# Fitting a helical minibinder to a DUF1064 protein

The site on this bacterial DUF1064 domain-containing protein poses a problem of mixed chemistry. Its strands and loops present aromatic and aliphatic side chains alongside charged groups and exposed backbone. A binder has to cover the greasy parts while leaving the polar ones either a partner or access to water.

The target sequence is: MRGKHSFQALGRLPKGQMNKTEAAYEAEVLKPALIAGDVLWYRFEGVKLRLADNTFYTPDFVVLNRDGLMECREVKGFWADDARVKIKVAADQYPFEFTAVRKGKKSDAQRWLVEAF

The starting minibinder, 92 residues long, is: MSEKEKLKEEVKKELKEAFSALLEEGDKEKTEKITENILKKLLKAFTKRKDRRFAYAIYYLIKQLINMSEEDKKKEGEKFYELALKINEMLQ

Folding the sequences together gives this model.
């Protein structure tokens, strides 16, 4: 097995695969925002934030907005207790904005519902 | 010229050096060292939360580019350089 960068770049091996909800969010929100210029850049699982010794948090998306400010967006299909804890700890340590988004119901006026941390 | 404006001019030069080292020389270690130094200097000089967010944005843009394939670096490299310069201009 080659070095970590080569493995991640080479393979299209299982690393950072999106679930259906994350893929929908990218297609419906992030890609259109990138095309429109409201988002300058984004990456799925693009940052790994250290929270403590041997404790890390990888947000689903890191996003650079038009105003030059970076934020981390978590696409919530299901909340595990440790995921919510990690996002709260990250939001306290890092100057980024941290949000979770979840898919709205068919009847909701908003397709994606946002919670800030 | 104020101390912050002097630093922003220094960082502009260091960004050119970091991106050149990565995109033209393929020298990831040199790019990482310059990038770490940029972050340290900006965080010391710029204490407002907004400016700290800008400093980290510059840092992570370069870190993302370092981890891209050679094909993606060719496609994204100049764009990321221009973004880093734009963000540096926003520091106050």
């Amino acid at each position: 097995m080659r070095g970590k960068h080569s493995f991640q770049a080479l393979g299209r091996l299982p690393k950072g695969q999106m679930n259906k909800t994350e893929a929908a969010y990218e297609a419906e929100v992030l890609k259109p925002a990138l095309i429109a210029g409201d988002v300058l850049w984004y990456r799925f699982e693009g940052v790994k934030l250290r929270l403590a010794d041997n404790t890390f948090y990888t947000p689903d998306f890191v996003v650079l907005n038009r105003d030059g400010l970076m934020e981390c967006r978590e696409v919530k299909g299901f909340w595990a207790d440790d995921a919510r804890v990690k996002i709260k700890v990250a939001a306290d340590q890092y100057p980024f904005e941290f949000t979770a988004v979840r898919k709205g119901k068919k009847s909701d006026a908003q397709r994606w519902l946002v919670e800030a941390f | 010229m104020s101390e912050k404006e002097k630093l922003k001019e220094e960082v502009k030069k260091e960004l050119k050096e970091a991106f050149s080292a990565l995109l033209e020389e393929g020298d990831k270690e040199k790019t990482e060292k310059i990038t770490e130094n940029i972050l340290k200097k900006l965080l010391k000089a710029f204490t407002k939360r907004k400016d700290r967010r800008f400093a980290y944005a510059i840092y992570y843009l370069i870190k993302q580019l370092i981890n891209m394939s050679e094909e993606d670096k060719k496609k994204e490299g100049e764009k990321f350089y221009e973004l880093a310069l734009k963000i540096n201009e926003m520091l106050q």

The binder initially meets the target with helices 3 and 4. All structures and effects on binding here are computed, and none has been measured. Each step makes a swap in the binder and compares it with the baseline, the best design up to that point.

## 1. Phe80→Arg

Predicted binding is weaker with Phe80→Arg. The phenylalanine, on helix 4, lies against target Trp41, whereas the arginine variant cannot be placed reliably. Trading an aromatic contact for a flexible, charged side chain is the likely cost, and Phe80 stays.

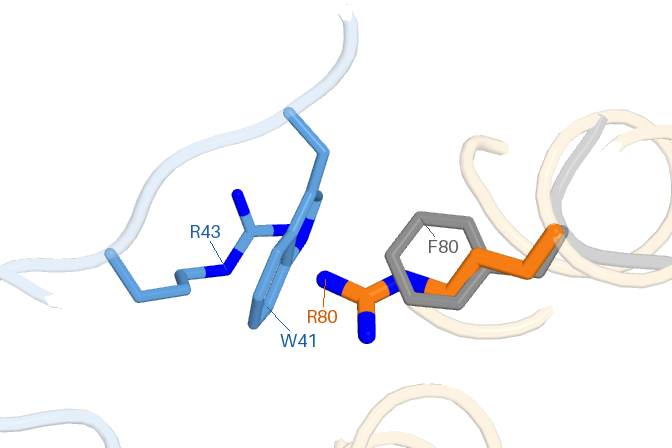
Phe80→Arg laid onto the earlier pose near target Trp41 and Arg43, with the old side chain gray, the new one orange and target residues blue. Only one of the repeated predictions is pictured each time, with dashes for its possible hydrogen bonds; the text follows the consensus of the predictions, so the two can differ.

## 2. Arg53→Glu

Arg53→Glu is computed to be unfavorable. From helix 3, the arginine touches target Leu69, Pro95 and Glu97 and hydrogen-bonds to the backbone of Met70 and Pro95. The variant's pose is uncertain, but glutamate cannot donate those bonds and would bring like charge toward target Glu97.

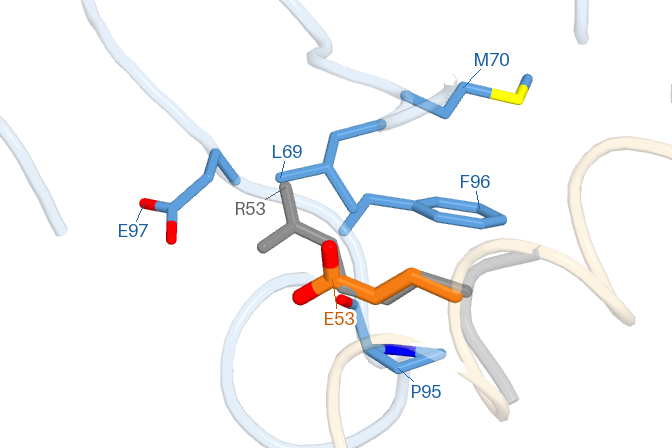
Arg53→Glu beside target Leu69, Met70, Pro95 and Glu97.

## 3. Tyr56→Trp

Tyr56→Trp is predicted to diminish binding. This helix 3 tyrosine rests on target loop residues Pro95 and Phe96, and no convincing arrangement emerges with tryptophan. The larger ring may fit poorly against the loop in this pose, and the baseline keeps tyrosine.

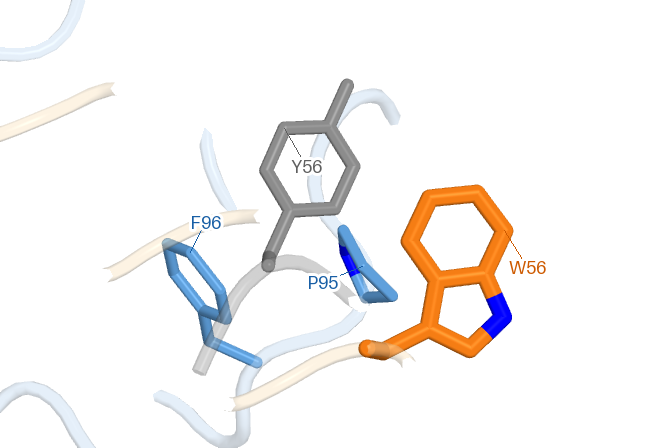
Tyr56→Trp next to target Pro95 and Phe96.

## 4. Gln64→Arg

With Gln64→Arg, predicted binding is weaker. The glutamine, on helix 3, contacts target Trp41 and Gly46 and hydrogen-bonds to the latter's backbone. The variant has no dependable pose, though a long, charged side chain could plausibly be hard to accommodate here.

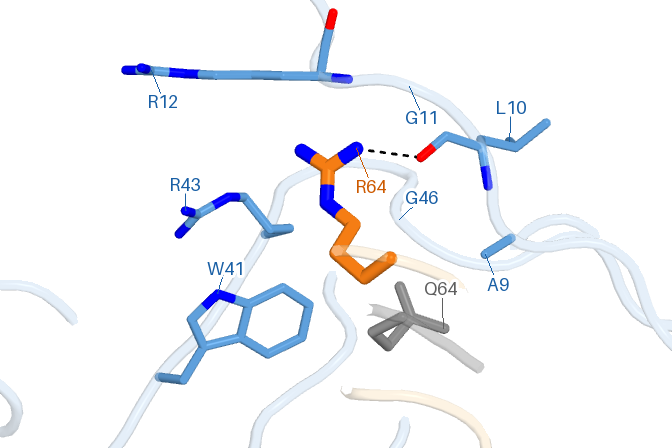
Gln64→Arg among target residues including Leu10, Trp41, Arg43 and Gly46.

## 5. Lys50→Phe

The swap Lys50→Phe is computed to be unfavorable. The lysine leans from helix 3 onto target Leu69, which might seem a natural partner for phenylalanine. The variant's placement is unresolved, however, and the contacts do not explain the loss.

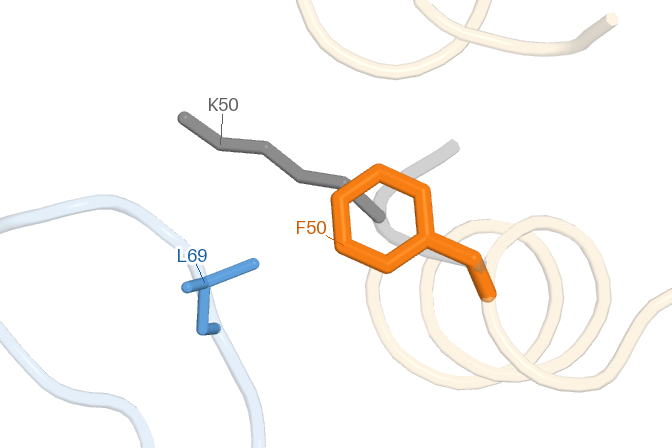
Lys50→Phe alongside target Leu69.

## 6. Met90→His

Met90→His leaves predicted binding about the same. This helix 4 position trades target Asp67 for Leu40 as the pose shifts. Binder Arg53 also loses its hydrogen bond to target Pro95, and binder Phe80 leaves target Trp41. With no net benefit, the starting design remains the baseline.

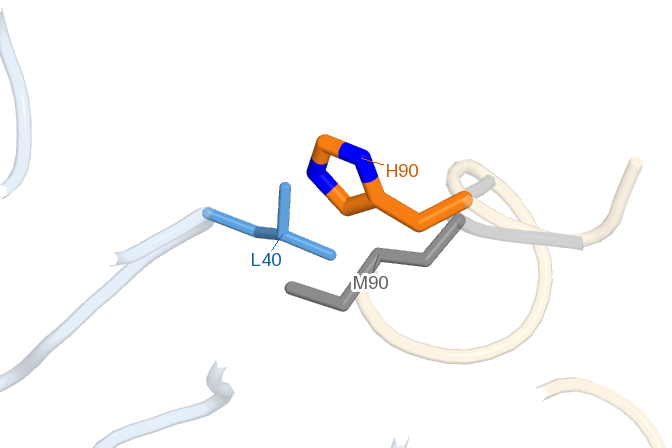
Met90→His near target Leu40, with the old binder laid onto the new pose.

## 7. Ile87→Val

Ile87→Val is predicted to boost binding. The helix 4 isoleucine sits against target Leu64, while valine, one carbon smaller, only grazes target Gly68. It may let the helix settle more comfortably, although the contacts alone do not account for the gain. Val87 enters the baseline.

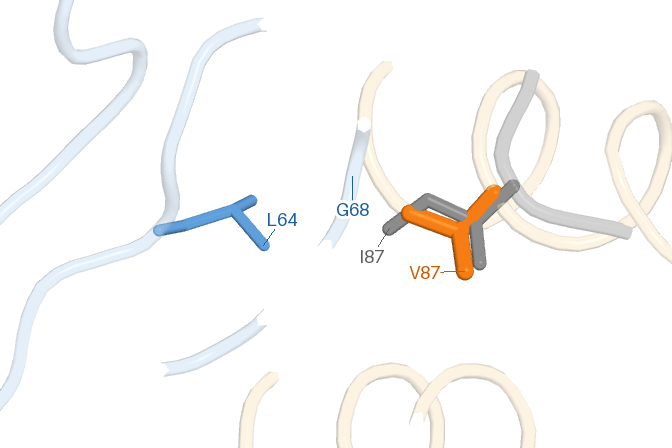
Ile87→Val beside target Leu64 and Gly68.

## 8. Met68→Asp

Predicted binding is weaker after Met68→Asp. The methionine, in a binder loop, just brushes target Arg43. Aspartate could in principle pair with that arginine, but there is no trustworthy pose to show such a pair or explain the loss. Methionine is retained.

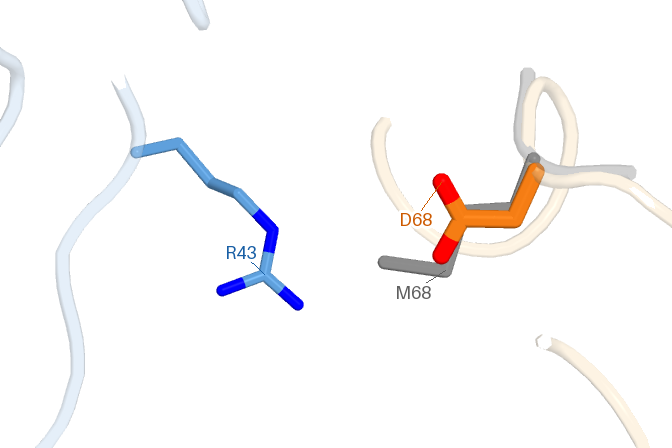
Met68→Asp near target Arg43.

## 9. Tyr56→Ile

Tyr56→Ile is computed to be strongly unfavorable. The ring that lay on target Pro95 and Phe96 is gone, and the binder no longer has a well-defined placement. Isoleucine branches close to the backbone, a shape that may sit badly between helix and target loop. The swap is dropped.

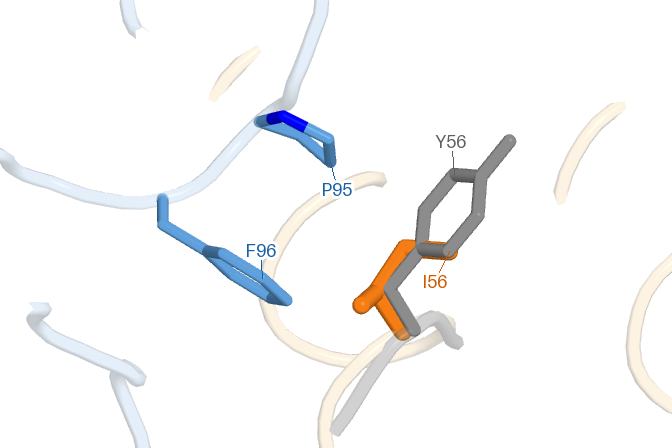
Tyr56→Ile with target Pro95 and Phe96.

## 10. Gln64→Ile

Predicted binding is far stronger with Gln64→Ile. Isoleucine gives up the hydrogen bond to target Gly46, keeps contact with Trp41 and adds Val47 and Met70. These largely nonpolar neighbors probably suit a hydrocarbon better than either glutamine or arginine.

The pose shifts as well. Binder Phe54 reaches target Asp67, binder Tyr60 reaches target Pro95, and binder Leu61 meets target Met70. Meanwhile, binder Arg53 loses both backbone hydrogen bonds and its packing against target Pro95. The broader nonpolar fit appears to outweigh these losses, and Ile64 is carried forward.

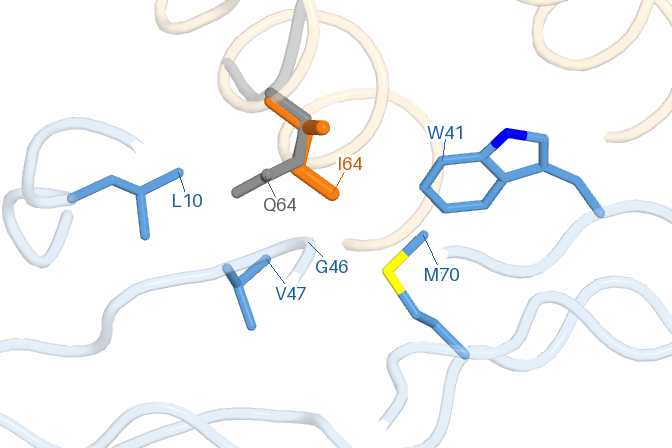
Gln64→Ile among target Trp41, Gly46, Val47 and Met70, with the old binder laid onto the new pose.

## 11. Phe54→Arg

Phe54→Arg is predicted to boost binding greatly. The helix 3 phenylalanine lies across target Asp67, Gly68 and Leu69, whereas arginine hydrogen-bonds to the Asp67 backbone. Binder Lys50 and Val87 also gain packing against target Leu69 and Gly68, respectively. A positively charged donor likely suits this acidic loop better than a phenyl ring, although no salt bridge is modeled. Arg54 joins the baseline.

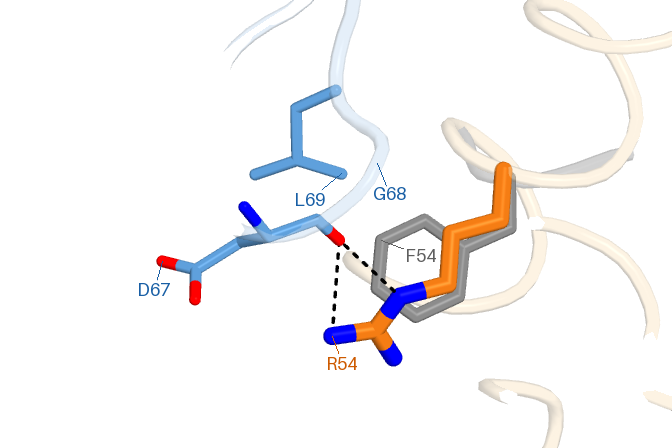
Phe54→Arg beside target Asp67, Gly68 and Leu69.

## 12. Lys40→Phe

Lys40→Phe is computed to be roughly neutral. Neither side chain makes a lasting target contact from this helix 2 position, which probably explains why so different a residue matters so little. Lysine stays.

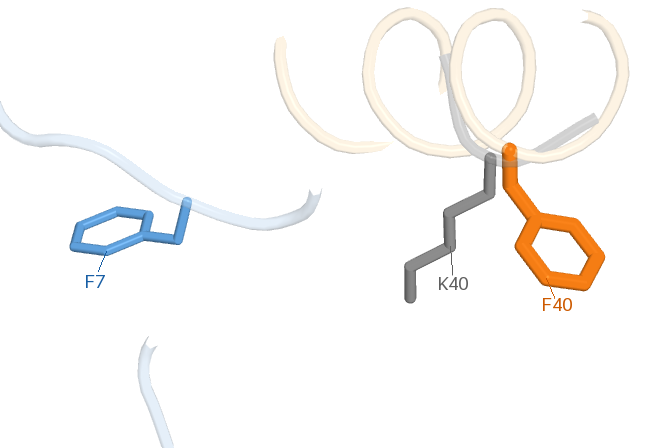
Lys40→Phe with target Phe7 in view.

## 13. Glu36→Asp

Predicted binding is essentially unchanged by Glu36→Asp. The helix 2 glutamate has no consistent partner, while aspartate forms a salt bridge with target Arg2. Competition from water may leave that pair worth little, and the swap is not kept.

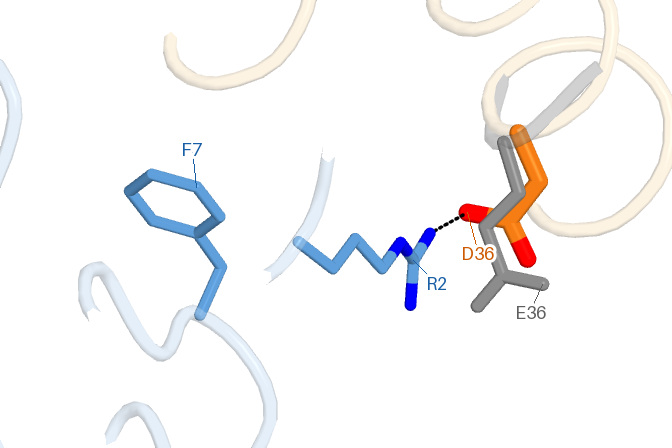
Glu36→Asp with target Arg2 and Phe7.

## 14. Lys79→Tyr

Lys79→Tyr makes little difference to predicted binding. The helix 4 lysine only skims target Leu40, while tyrosine hydrogen-bonds to that residue's backbone and lies against target Trp41. The cost of stripping water from the polar groups may offset these contacts. The baseline is unchanged.

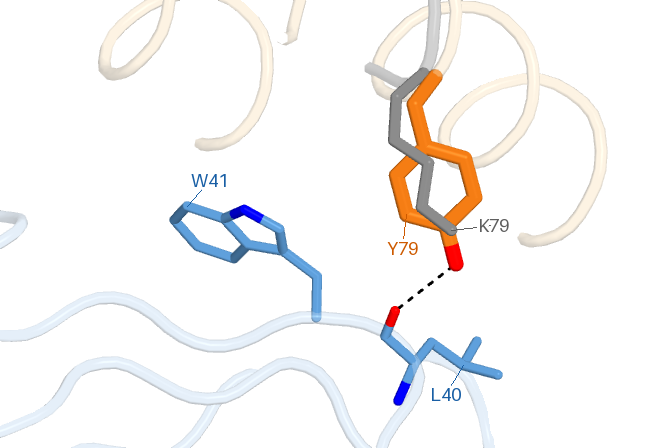
Lys79→Tyr next to target Leu40 and Trp41.

## 15. Val87→Leu

With Val87→Leu, predicted binding holds about level. Both residues contact target Leu64 and Gly68. Elsewhere, binder Arg53 gains a salt bridge to target Glu97 and binder Ala57 meets target Met70, but binder Leu61 and Met90 lose target Leu64 and Gly68, respectively.

These changes may cancel, and valine stays. Since leucine is as large as isoleucine, size alone is unlikely to explain step 7, though the baseline has changed since then.

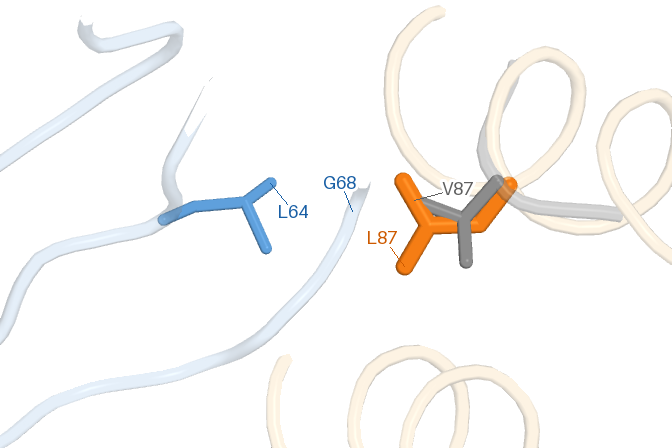
Val87→Leu against target Leu64 and Gly68.

## 16. Tyr56→Ser

The computed effect of Tyr56→Ser is about neutral. Serine, like tyrosine, contacts target Pro95, and binder Arg53 gains a salt bridge with target Glu97. The ring thus seems dispensable in this baseline, although it is retained. Tryptophan and isoleucine may have suffered from awkward shapes, but they were tried before the pose shifted in step 10.

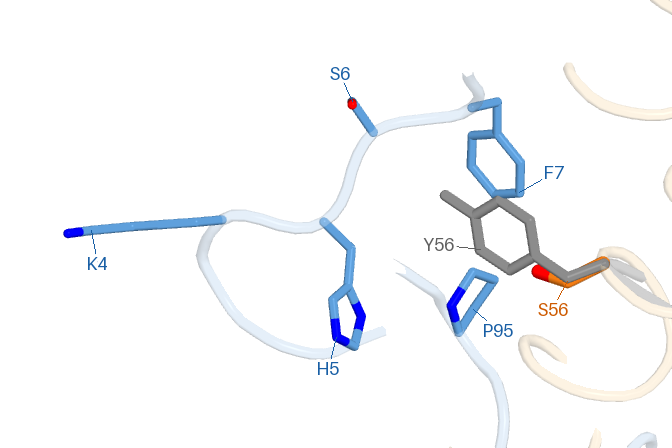
Tyr56→Ser near target Pro95 and the stretch from Lys4 to Phe7.

## 17. Lys86→Thr

Lys86→Thr leaves predicted binding much as it was. The lysine rests on target Leu40 from helix 4, and the shorter threonine scarcely reaches it. That contact apparently contributes little, and the swap is not adopted.

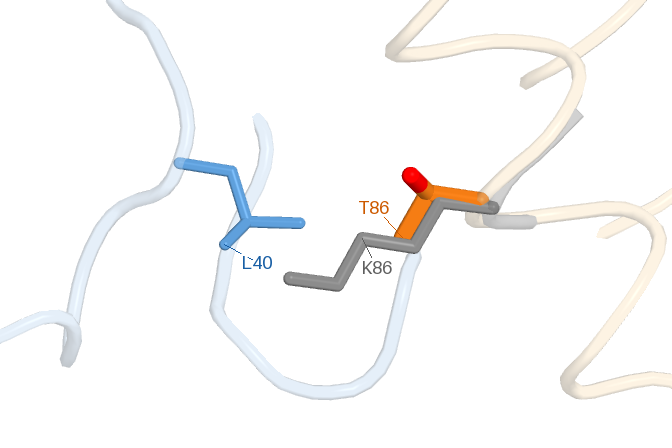
Lys86→Thr beside target Leu40.

## 18. Glu76→Asp

Glu76→Asp is predicted to have no appreciable effect on binding. On helix 4, a glancing contact with target Trp41 gives way to a salt bridge with target Arg43. As in step 13, the ion pair may only repay the hydration it displaces. Glutamate stays.

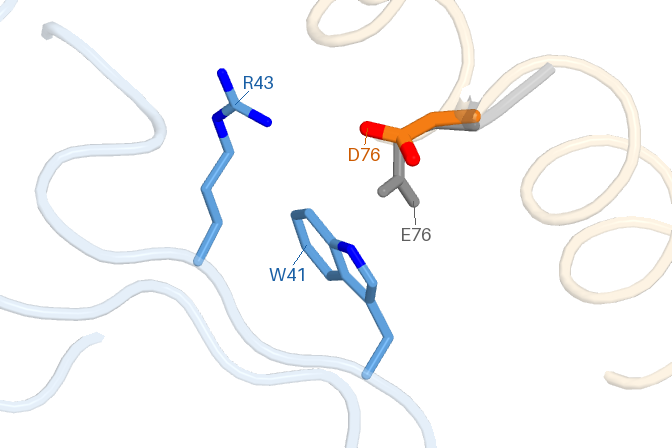
Glu76→Asp near target Trp41 and Arg43.

## The resulting design and what the target favors

The best design in the series carries Ile87→Val + Gln64→Ile + Phe54→Arg, and its predicted binding is far stronger than that of the start.

Its sequence is: MSEKEKLKEEVKKELKEAFSALLEEGDKEKTEKITENILKKLLKAFTKRKDRRRAYAIYYLIKILINMSEEDKKKEGEKFYELALKVNEMLQ

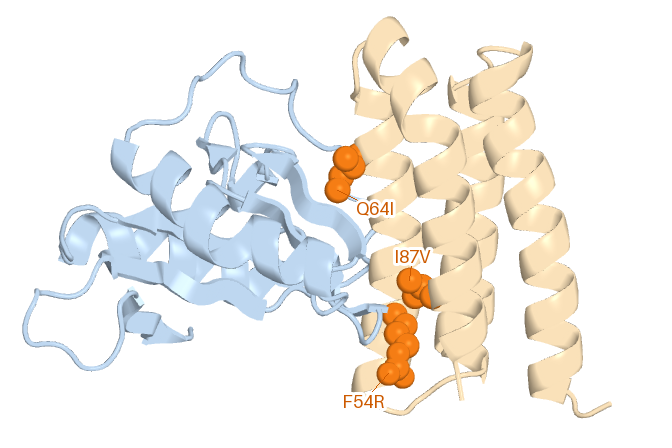
The whole final complex, with the target pale blue, the binder pale orange and side chains that differ from the start as orange spheres.

The predictions favor a nonpolar center with hydrogen-bond donors beside it. In the confidently modeled final interface, binder Ile64 meets target Trp41, Val47 and Met70. Binder Tyr60 spans target Leu10, Met70 and Tyr94 through Phe96, while binder Leu61 covers target Leu64 and Met70. From helix 4, Phe80, Leu83 and Val87 extend this packing over target Leu40, Trp41, Leu64 and Gly68. Binder positions 60, 61 and 83 were never varied, so their importance is inferred from contacts alone.

For polar contacts, the predictions favor arginine at binder positions 53 and 54. Arg54 hydrogen-bonds to the backbone of target Asp67, and the final model again shows Arg53 bonded to the backbone of target Met70. Among the packing residues, they favor isoleucine at binder position 64, phenylalanine at 80, and valine or leucine at 87, while 56 accepts tyrosine or serine.

The binder residues to avoid, at least in the backgrounds tried, are arginine at 64 or 80, glutamate at 53, aspartate at 68, phenylalanine at 50, and tryptophan or isoleucine at 56. Added peripheral salt bridges bring no clear benefit. The large predicted gains come with hydrocarbon against the target's nonpolar patch and a donor against its loop backbone.